Biochemist: A phenylalanine lies among the charged helical residues of this site on a ferritin-like domain-containing protein from Chloroflexota.

The target sequence: MRWNISALKFMYNMERFATQIYLTQRRVFDEEWILKKLNAAAENEQEHVNVLRKRILELQGNRSHIGFLFQTAARLLGTIAGIFGKEFVLKVDVFVENRAIKDYGAFLNRVKFDEDTVNLIDRIIADEVFHKETWKSSLEELTGQEEK

The starting antibody Fv, with heavy (HC) and light (LC) chains each numbered sequentially: VH: QVQLQQSDAELVKPGASVKISCKASGYIFSGREMHWVKQKPEQGLEWIGYIIMGDGDTKYNEKFKGKATLTADKSSSTAYMQLNSLTSEDSAVYFCKMGIPAYWGQGTTLTVSS VL: DIVMTQSQKFMSTSLGNRVSVTCKASQNIKDDLAWFQQKPGQSPKTLIYSASDRYSGVPDRFTGSGSGTDFTLTINNVQSEDLAEYFCQQYRKLPFTFGGGTKLEIK

In silico complex, binder last:
Amino acid sequence: MRWNISALKFMYNMERFATQIYLTQRRVFDEEWILKKLNAAAENEQEHVNVLRKRILELQGNRSHIGFLFQTAARLLGTIAGIFGKEFVLKVDVFVENRAIKDYGAFLNRVKFDEDTVNLIDRIIADEVFHKETWKSSLEELTGQEEK
Amino acid sequence: QVQLQQSDAELVKPGASVKISCKASGYIFSGREMHWVKQKPEQGLEWIGYIIMGDGDTKYNEKFKGKATLTADKSSSTAYMQLNSLTSEDSAVYFCKMGIPAYWGQGTTLTVSS
Amino acid sequence: DIVMTQSQKFMSTSLGNRVSVTCKASQNIKDDLAWFQQKPGQSPKTLIYSASDRYSGVPDRFTGSGSGTDFTLTINNVQSEDLAEYFCQQYRKLPFTFGGGTKLEIK
């Protein structure tokens, strides 16, 4: 039981990290179509934060105390990535999403969860795959914009 | 996991219209694309178009402009495809699917018969 | 429109064998390719996205490879439940297009 709570807390903090990094990245872009996608992604990741917090509480867990460290790290990464330009920022987004997909999938394989938690994690992974493909597509459009 | 439930099979006459529904269960991300695909027996798949569930923006395959009209009701997480001026060439199984990763509905069989 | 060609319409194999299903794009689609499995009487199921990324829950005996215009789905150690039709789809440019499908038969 403690491993299922620990996995959910890790996911909770990763989703807080993702939310903050997308919010921070909005100041790097002028393109309205990218800003719209960043806003939508940040809202979706915040929804994941909320449902994970609720599930942790339902399973007798408490909130993670280190969430502010994840948010601080996200602000630093977003700021540093912005110095390297728009293309690098989107590459960071692909990396972050790909890491989440792999880590969350590993939790499903190695940790025993009840059926409701498995369904919750599966839906979150599906959203992260969508975000990954969105950032890949956005990177292509940004780097090849005059060719399209 | 997201489940997509489509409306029941339809048997209709040439010249009629039909509206096929696709309801998503659970969470639905408002930026998600709901795609529609046509499959004729013993033939390949054709992409019809998509709609963005949250704002209703659409993209159509040129081949289906005027034939298909995509709409969505975000409050009920339901997408709709209306097919007009039906002919026997429109007899097929129609699927809704989320984008990548693709989650597919069970399919709706449309039979256009005189 | 980008034409997706699956040159083999039918393939026949035995349990435990290795089979490769090919898909060719008429234009460079980089890695914007998905593979779907459709079992008889069922709706399609996603196996692979981004040419080589296996979706969660898909057995690791399914592997995707290739980029640009030439793509392959490889099924190792074929099982009886792999009886299905396999489709590729490009999602790089509108309109999105599918390959004609390859039906896999088990002897």
């Amino acid at each position: 039981m403690r491993w299922n709570i620990s996995a959910l807390k890790f996911m909770y903090n990763m989703e807080r990290f993702a939310t903050q990094i997308y919010l921070t990245q909005r100041r790097v872009f002028d393109e309205e179509w990218i800003l719209k996608k960043l806003n939508a992604a940040a809202e979706n990741e915040q929804e994941h934060v909320n449902v994970l917090r609720k599930r942790i509480l339902e399973l007798q867990g408490n909130r993670s105390h280190i969430g502010f460290l994840f948010q601080t790290a996200a602000r630093l990464l977003g700021t540093i990535a912005g110095i390297f330009g728009k293309e690098f920022v989107l590459k960071v987004d692909v990396f972050v999403e790909n890491r989440a997909i792999k880590d969350y999938g590993a939790f499903l394989n190695r940790v025993k969860f009840d059926e409701d938690t498995v369904n919750l994690i599966d839906r979150i992974i599906a959203d992260e795959v969508f975000h990954k493909e969105t950032w890949k597509s956005s990177l292509e459009e940004l780097t090849g914009q005059e060719e399209k | 996991q997201v489940q997509l439930q489509q409306s029941d099979a339809e048997l209709v006459k040439p010249g009629a219209s039909v509206k096929i529904s696709c309801k998503a269960s659970g969470y639905i991300f408002s930026g998600r694309e709901m795609h529609w695909v046509k499959q004729k027996p013993e033939q390949g798949l054709e992409w019809i178009g998509y709609i963005i569930m949250g704002d209703g923006d659409t993209k159509y395959n040129e081949k289906f402009k005027g034939k298909a009209t995509l709409t969505a009701d975000k409050s009920s997480s339901t997408a709709y495809m209306q097919l007009n001026s039906l002919t026997s060439e429109d007899s097929a199984v129609y699927f809704c699917k989320m984008g990548i990763p693709a989650y597919w509905g069970q399919g709706t069989t449309l039979t256009v018969s005189s | 429109d980008i034409v997706m060609t699956q040159s083999q319409k039918f393939m026949s194999t035995s349990l435990g064998n290795r089979v490769s299903v090919t898909c060719k794009a008429s234009q460079n689609i980089k890695d914007d390719l998905a593979w779907f499995q459709q079992k008889p009487g069922q709706s399609p199921k996603t196996l692979i996205y981004s040419a080589s990324d296996r979706y969660s829950g898909v057995p690791d005996r399914f592997t995707g490879s290739g980029s640009g215009t030439d793509f392959t789905l490889t099924i190792n150690n074929v099982q009886s439940e792999d009886l299905a039709e396999y489709f590729c789809q490009q999602y790089r440019k509108l309109p999105f297009t599918f390959g004609g499908g390859t039906k896999l038969e088990i002897k």

Structural biologist: The structures are predictions, and each binding verdict is computed from their interfaces rather than measured.

Biochemist: Does predicted binding go down with LC p.Asp31Phe?

Structural biologist: Yes, it drops. This CDR-L1 aspartate forms a salt bridge with target Lys136. Phenylalanine cannot pair with that charge, which may be why the variant has no reliable pose.

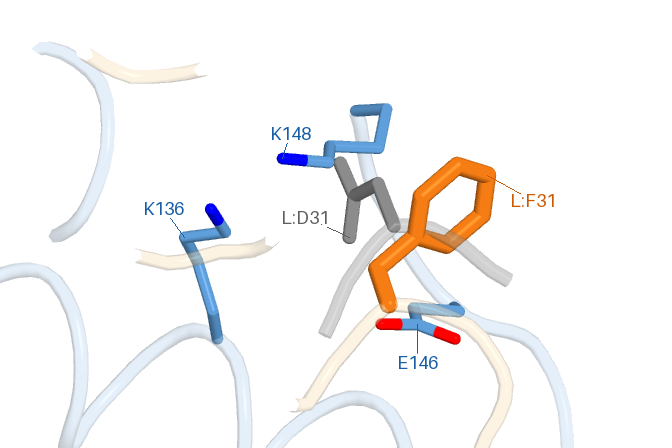
LC p.Asp31Phe near target Lys136, with the old side chain gray, the new one orange and target residues blue. In every panel, a dashed line is a polar contact in that particular model; the text counts only contacts that most of the models share.

Biochemist: Is HC p.Tyr103Asn predicted to bind more strongly or more weakly?

Structural biologist: Far more weakly. The CDR-H3 tyrosine rests against target Ala126. Small, polar asparagine probably cannot cover that nonpolar spot, and the docking becomes uncertain.

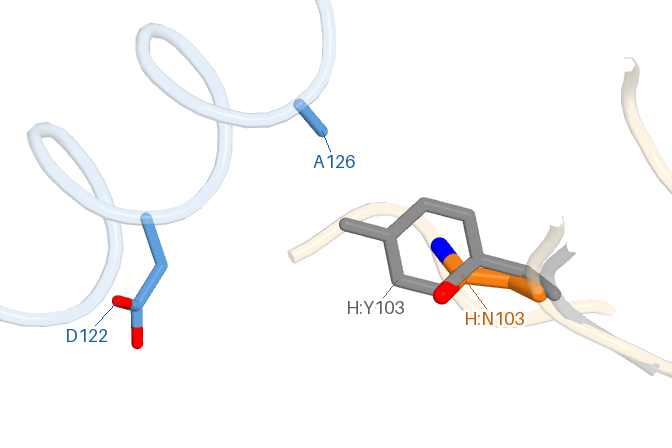
HC p.Tyr103Asn laid onto the earlier pose, beside target Asp122 and Ala126.

Biochemist: Predicted gain, loss or no change from HC p.Gly31Leu?

Structural biologist: A large loss. This CDR-H1 glycine only grazes target Phe130. No dependable pose emerges with leucine; perhaps the loop needs glycine's flexibility or lacks room for a side chain.

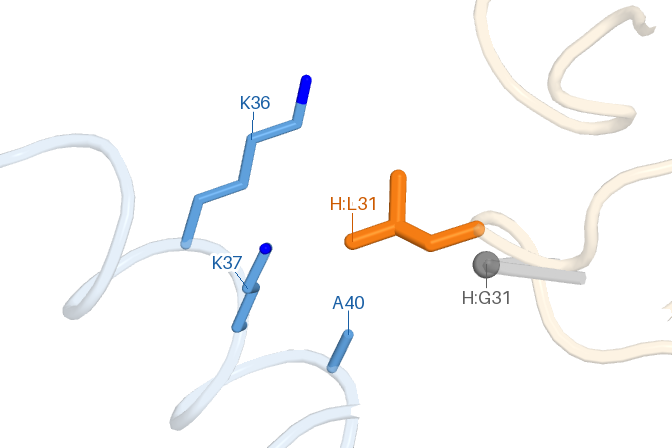
HC p.Gly31Leu laid onto the earlier pose, near target Lys36, Lys37 and Ala40.

Biochemist: Does LC p.Ser50Gln lower the modelled binding?

Structural biologist: Yes, sharply. The CDR-L2 serine hydrogen-bonds to target Glu133 and Lys136. Glutamine is also polar but may be too long for that spacing, and its placement is unresolved.

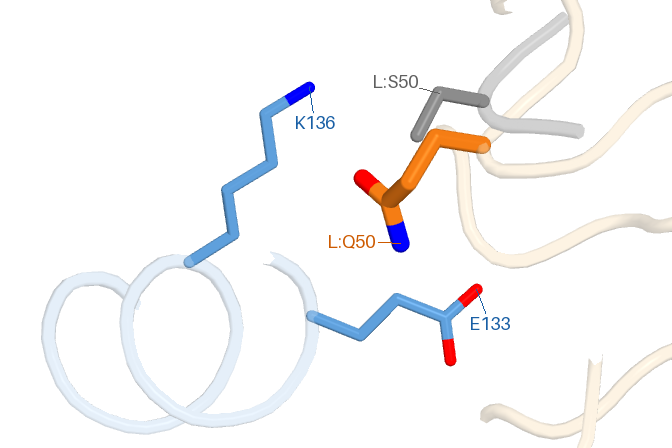
LC p.Ser50Gln with target Glu133 and Lys136.

Biochemist: Is LC p.Tyr91Leu a stronger or weaker binder in the model?

Structural biologist: Weaker. This CDR-L3 tyrosine hydrogen-bonds to target Glu133. Leucine has no hydroxyl to offer the carboxylate, a plausible reason why no convincing complex appears.

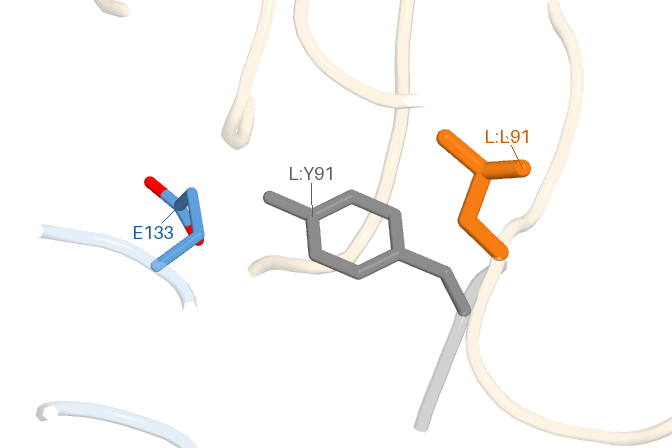
LC p.Tyr91Leu beside target Glu133.

Biochemist: Computed gain, loss or no change from HC p.Phe29Trp?

Structural biologist: A loss. The CDR-H1 phenylalanine nestles against target Asn44, Phe130 and His131. Tryptophan keeps the aromatic character, but its pose is too uncertain to show what goes amiss.

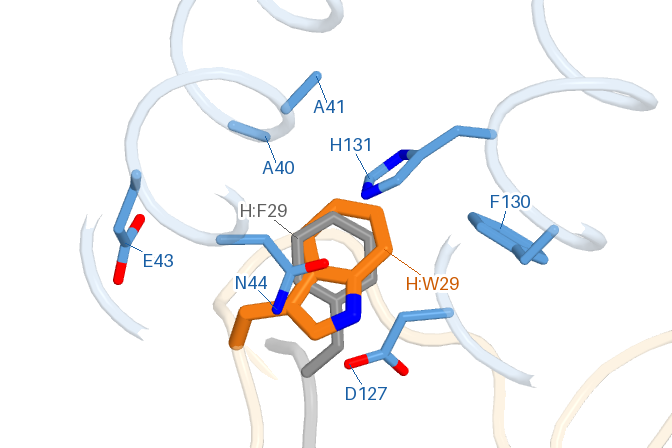
HC p.Phe29Trp among target Asn44, Phe130 and His131.

Biochemist: Does predicted binding fall with HC p.Phe29Tyr?

Structural biologist: Yes, it falls. Tyrosine adds only a hydroxyl to that same ring, yet it too leaves the docking unsettled, so the contacts offer no explanation. The starting antibody remains the best design so far.

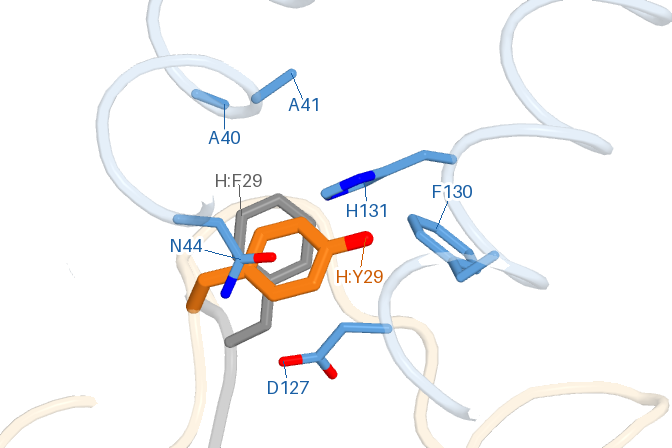
HC p.Phe29Tyr among target Asn44, Phe130 and His131.

Biochemist: Is HC p.Ile52Thr + p.Gly99Ser predicted to be stronger or weaker?

Structural biologist: Stronger, and both changes carry forward. Position 52 in CDR-H2 makes no lasting target contact as either residue. In CDR-H3, Ser99 now meets target Phe130, where glycine had no steady contact, and LC Tyr91 gains packing against target Glu133. Closer packing may help, but neither change can be credited alone.

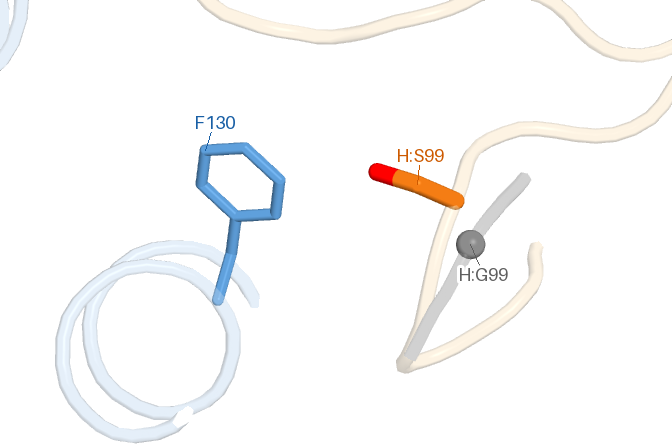
HC p.Gly99Ser next to target Phe130.

Biochemist: Modelled gain, loss or no change from LC p.Tyr55Gly?

Structural biologist: A loss. The CDR-L2 ring lies on target Ala126, and glycine gives up that contact. HC Tyr27 gains a hydrogen bond to target Asn44, but HC Ser99 leaves target Phe130 and LC Tyr91 loses its bond to target Glu133. The ring may therefore steady the wider interface.

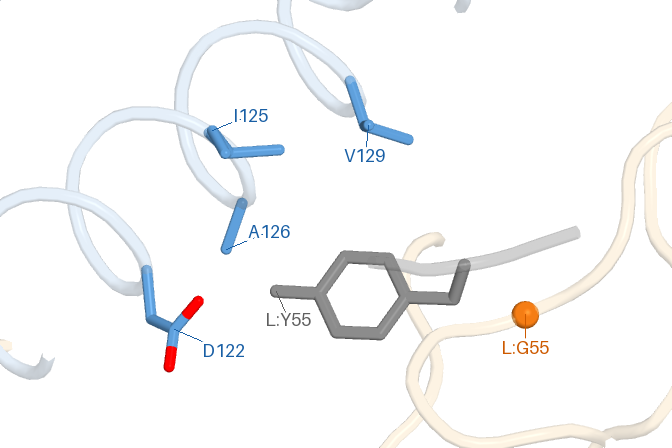
LC p.Tyr55Gly facing target Ile125, Ala126 and Val129.

Biochemist: Is binding expected to decline with LC p.Tyr49Leu?

Structural biologist: Yes, steeply. This framework tyrosine presses on target Val129. Leucine is hydrophobic too, yet yields no trustworthy pose, suggesting that the broad ring or its hydroxyl matters.

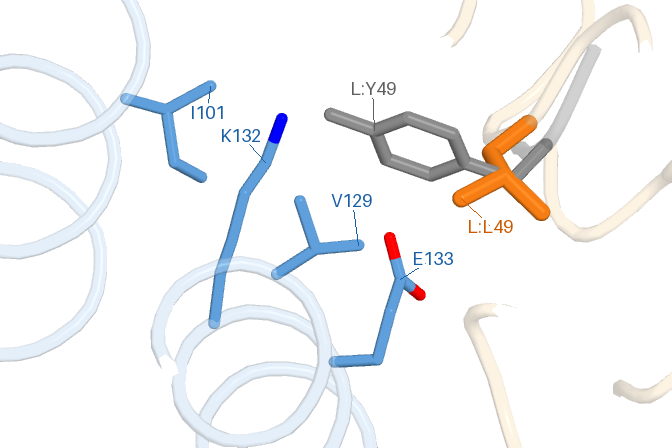
LC p.Tyr49Leu near target Val129, Lys132 and Glu133.

Biochemist: Is HC p.Phe29Trp, now on the best design so far, predicted to be stronger or weaker?

Structural biologist: Neither; it is about on par and is not kept. Tryptophan retains the phenylalanine's partners, reaches target Ala40 and hydrogen-bonds to target Asp127. Elsewhere, LC Asp53 approaches the like-charged target Glu133, perhaps offsetting that. The larger ring evidently can fit, so its earlier loss seems to depend on the surrounding sequence.

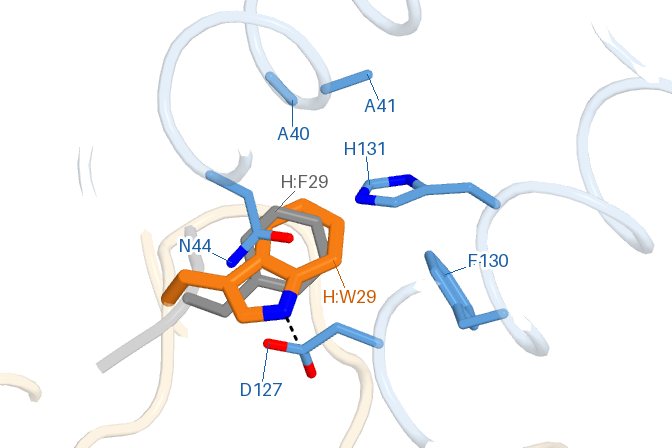
HC p.Phe29Trp with target Ala40, Asp127 and Phe130.

Biochemist: Predicted gain, loss or no change from HC p.Tyr27Gly?

Structural biologist: A large loss, with no settled pose. In the best design so far, this CDR-H1 tyrosine merely brushes target Asn44, too little to explain the drop. Its ring might support the loop's shape.

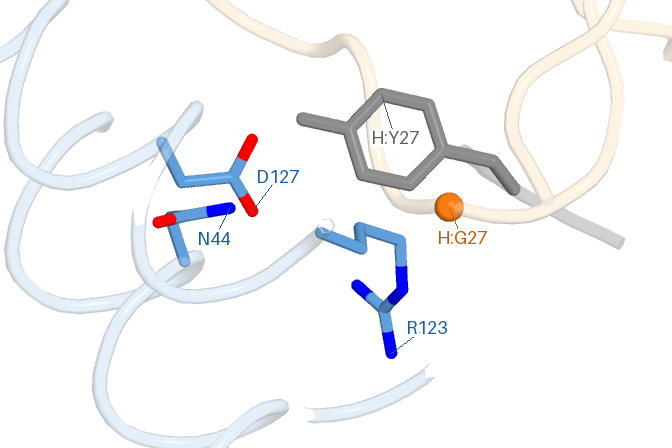
HC p.Tyr27Gly near target Asn44, Arg123 and Asp127.

Biochemist: Does computed binding go down with LC p.Arg92Asn?

Structural biologist: Yes, it does. The CDR-L3 arginine forms a salt bridge with target Glu140, which short, neutral asparagine hardly reaches. A new bridge from LC Asp32 to target Lys136 apparently fails to compensate.

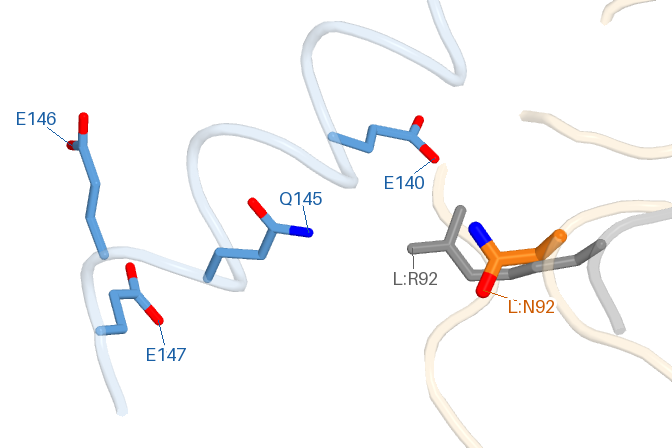
LC p.Arg92Asn beside target Glu140 and Gln145.

Biochemist: Is HC p.Phe29Tyr modelled as stronger or weaker than the best design so far?

Structural biologist: Neither, about level, so phenylalanine stays. Tyrosine keeps the old contacts, adds target Ala40 and Ala41, and hydrogen-bonds to the latter's backbone. However, LC Asp31 and Asp53 sit close to target Glu140 and Glu133, respectively, and repulsion may cancel any benefit.

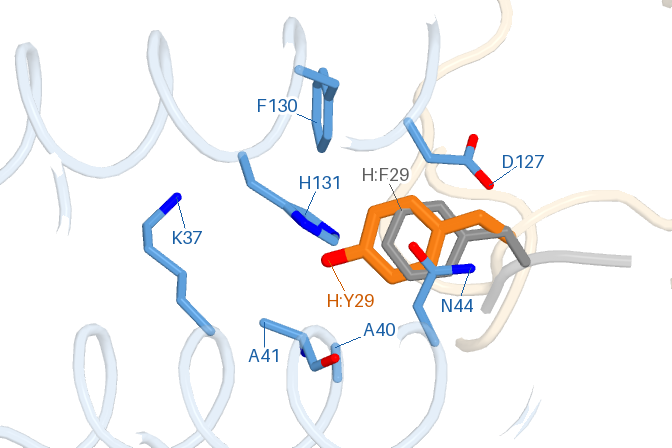
HC p.Phe29Tyr with target Ala40, Ala41 and Phe130.

Biochemist: Expected gain, loss or no change from HC p.Arg32Met?

Structural biologist: A gain, and it is kept. The CDR-H1 arginine forms a salt bridge with target Asp127 and leans on target Phe130, whereas methionine just skims target Arg123. Nearby, new hydrogen bonds join the HC Ser25 backbone to target Arg123 and HC Tyr27 to target His48, although LC Ser50 loses its bond to target Glu133. The benefit may come from the loop resettling, since methionine itself touches so little.

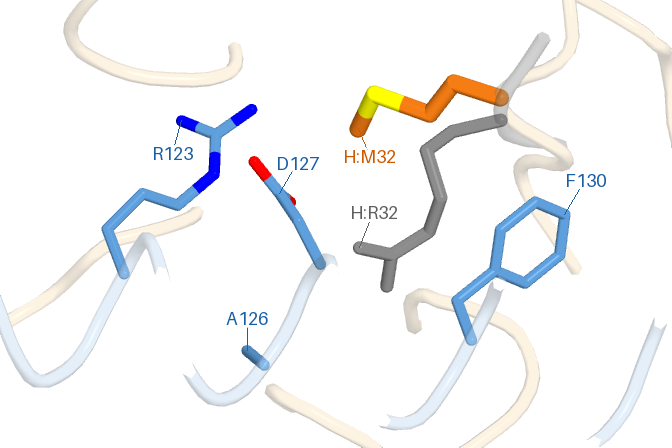
HC p.Arg32Met near target Arg123, Asp127 and Phe130.

Biochemist: Does predicted binding go down with HC p.Pro101Phe?

Structural biologist: No, it goes up, and the change is kept. The CDR-H3 proline touches target Ala126 and Val129; phenylalanine spans Val129, Phe130 and Glu133. HC Met32 also settles against target Phe130. Fuller coverage of this largely nonpolar patch probably outweighs the loss of HC Ser30 and Lys74 contacts with target Glu43.

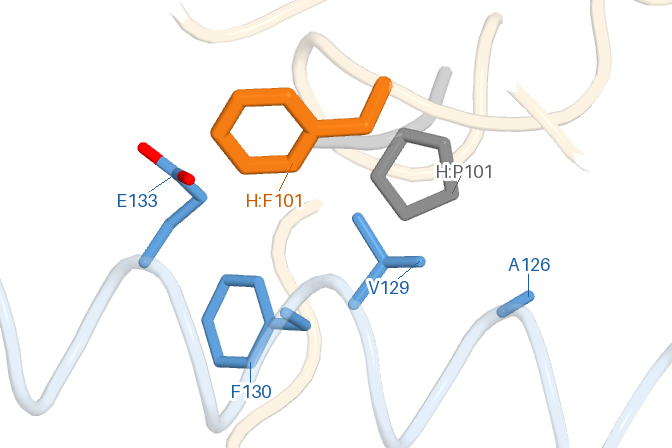
HC p.Pro101Phe against target Val129, Phe130 and Glu133.

Biochemist: Which design comes out best overall?

Structural biologist: The one carrying HC p.Arg32Met + p.Ile52Thr + p.Gly99Ser + p.Pro101Phe, with LC unchanged. It is predicted to bind far better than the start, with a confidently modelled interface.

Its sequence: VH: QVQLQQSDAELVKPGASVKISCKASGYIFSGMEMHWVKQKPEQGLEWIGYITMGDGDTKYNEKFKGKATLTADKSSSTAYMQLNSLTSEDSAVYFCKMSIFAYWGQGTTLTVSS VL: DIVMTQSQKFMSTSLGNRVSVTCKASQNIKDDLAWFQQKPGQSPKTLIYSASDRYSGVPDRFTGSGSGTDFTLTINNVQSEDLAEYFCQQYRKLPFTFGGGTKLEIK

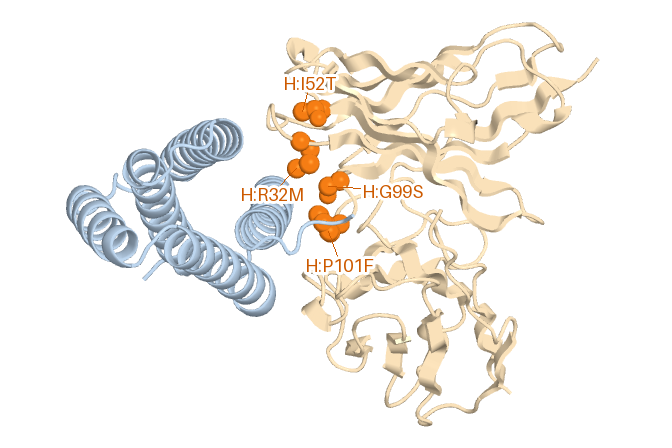
The final complex, with the target pale blue, the binder pale orange and changed side chains as orange spheres.

Biochemist: What does this target want from a binder?

Structural biologist: The predictions favor covering target Ala126, Val129 and Phe130 with mostly aromatic or nonpolar side chains. HC Phe29, Met32, Ser99 and Phe101 gather around Phe130, LC Tyr49 and Tyr55 cover Val129, and HC Tyr103 covers Ala126. HC Tyr27 ends up hydrogen-bonded to target His48 and Asp127.

Beside that patch, they favor matched polar partners: acidic LC Asp31 and small LC Ser50 for target Lys136, the hydroxyl of LC Tyr91 for target Glu133, and basic LC Arg92 for target Glu140.

They disfavor stripping those tyrosine rings, enlarging HC Gly31 or LC Ser50, and removing the charge at LC 31 or 92. Larger rings at HC 29 break even at best. Yet HC 32 does better as methionine than as arginine, so a salt bridge is worth keeping only where the whole predicted interface benefits.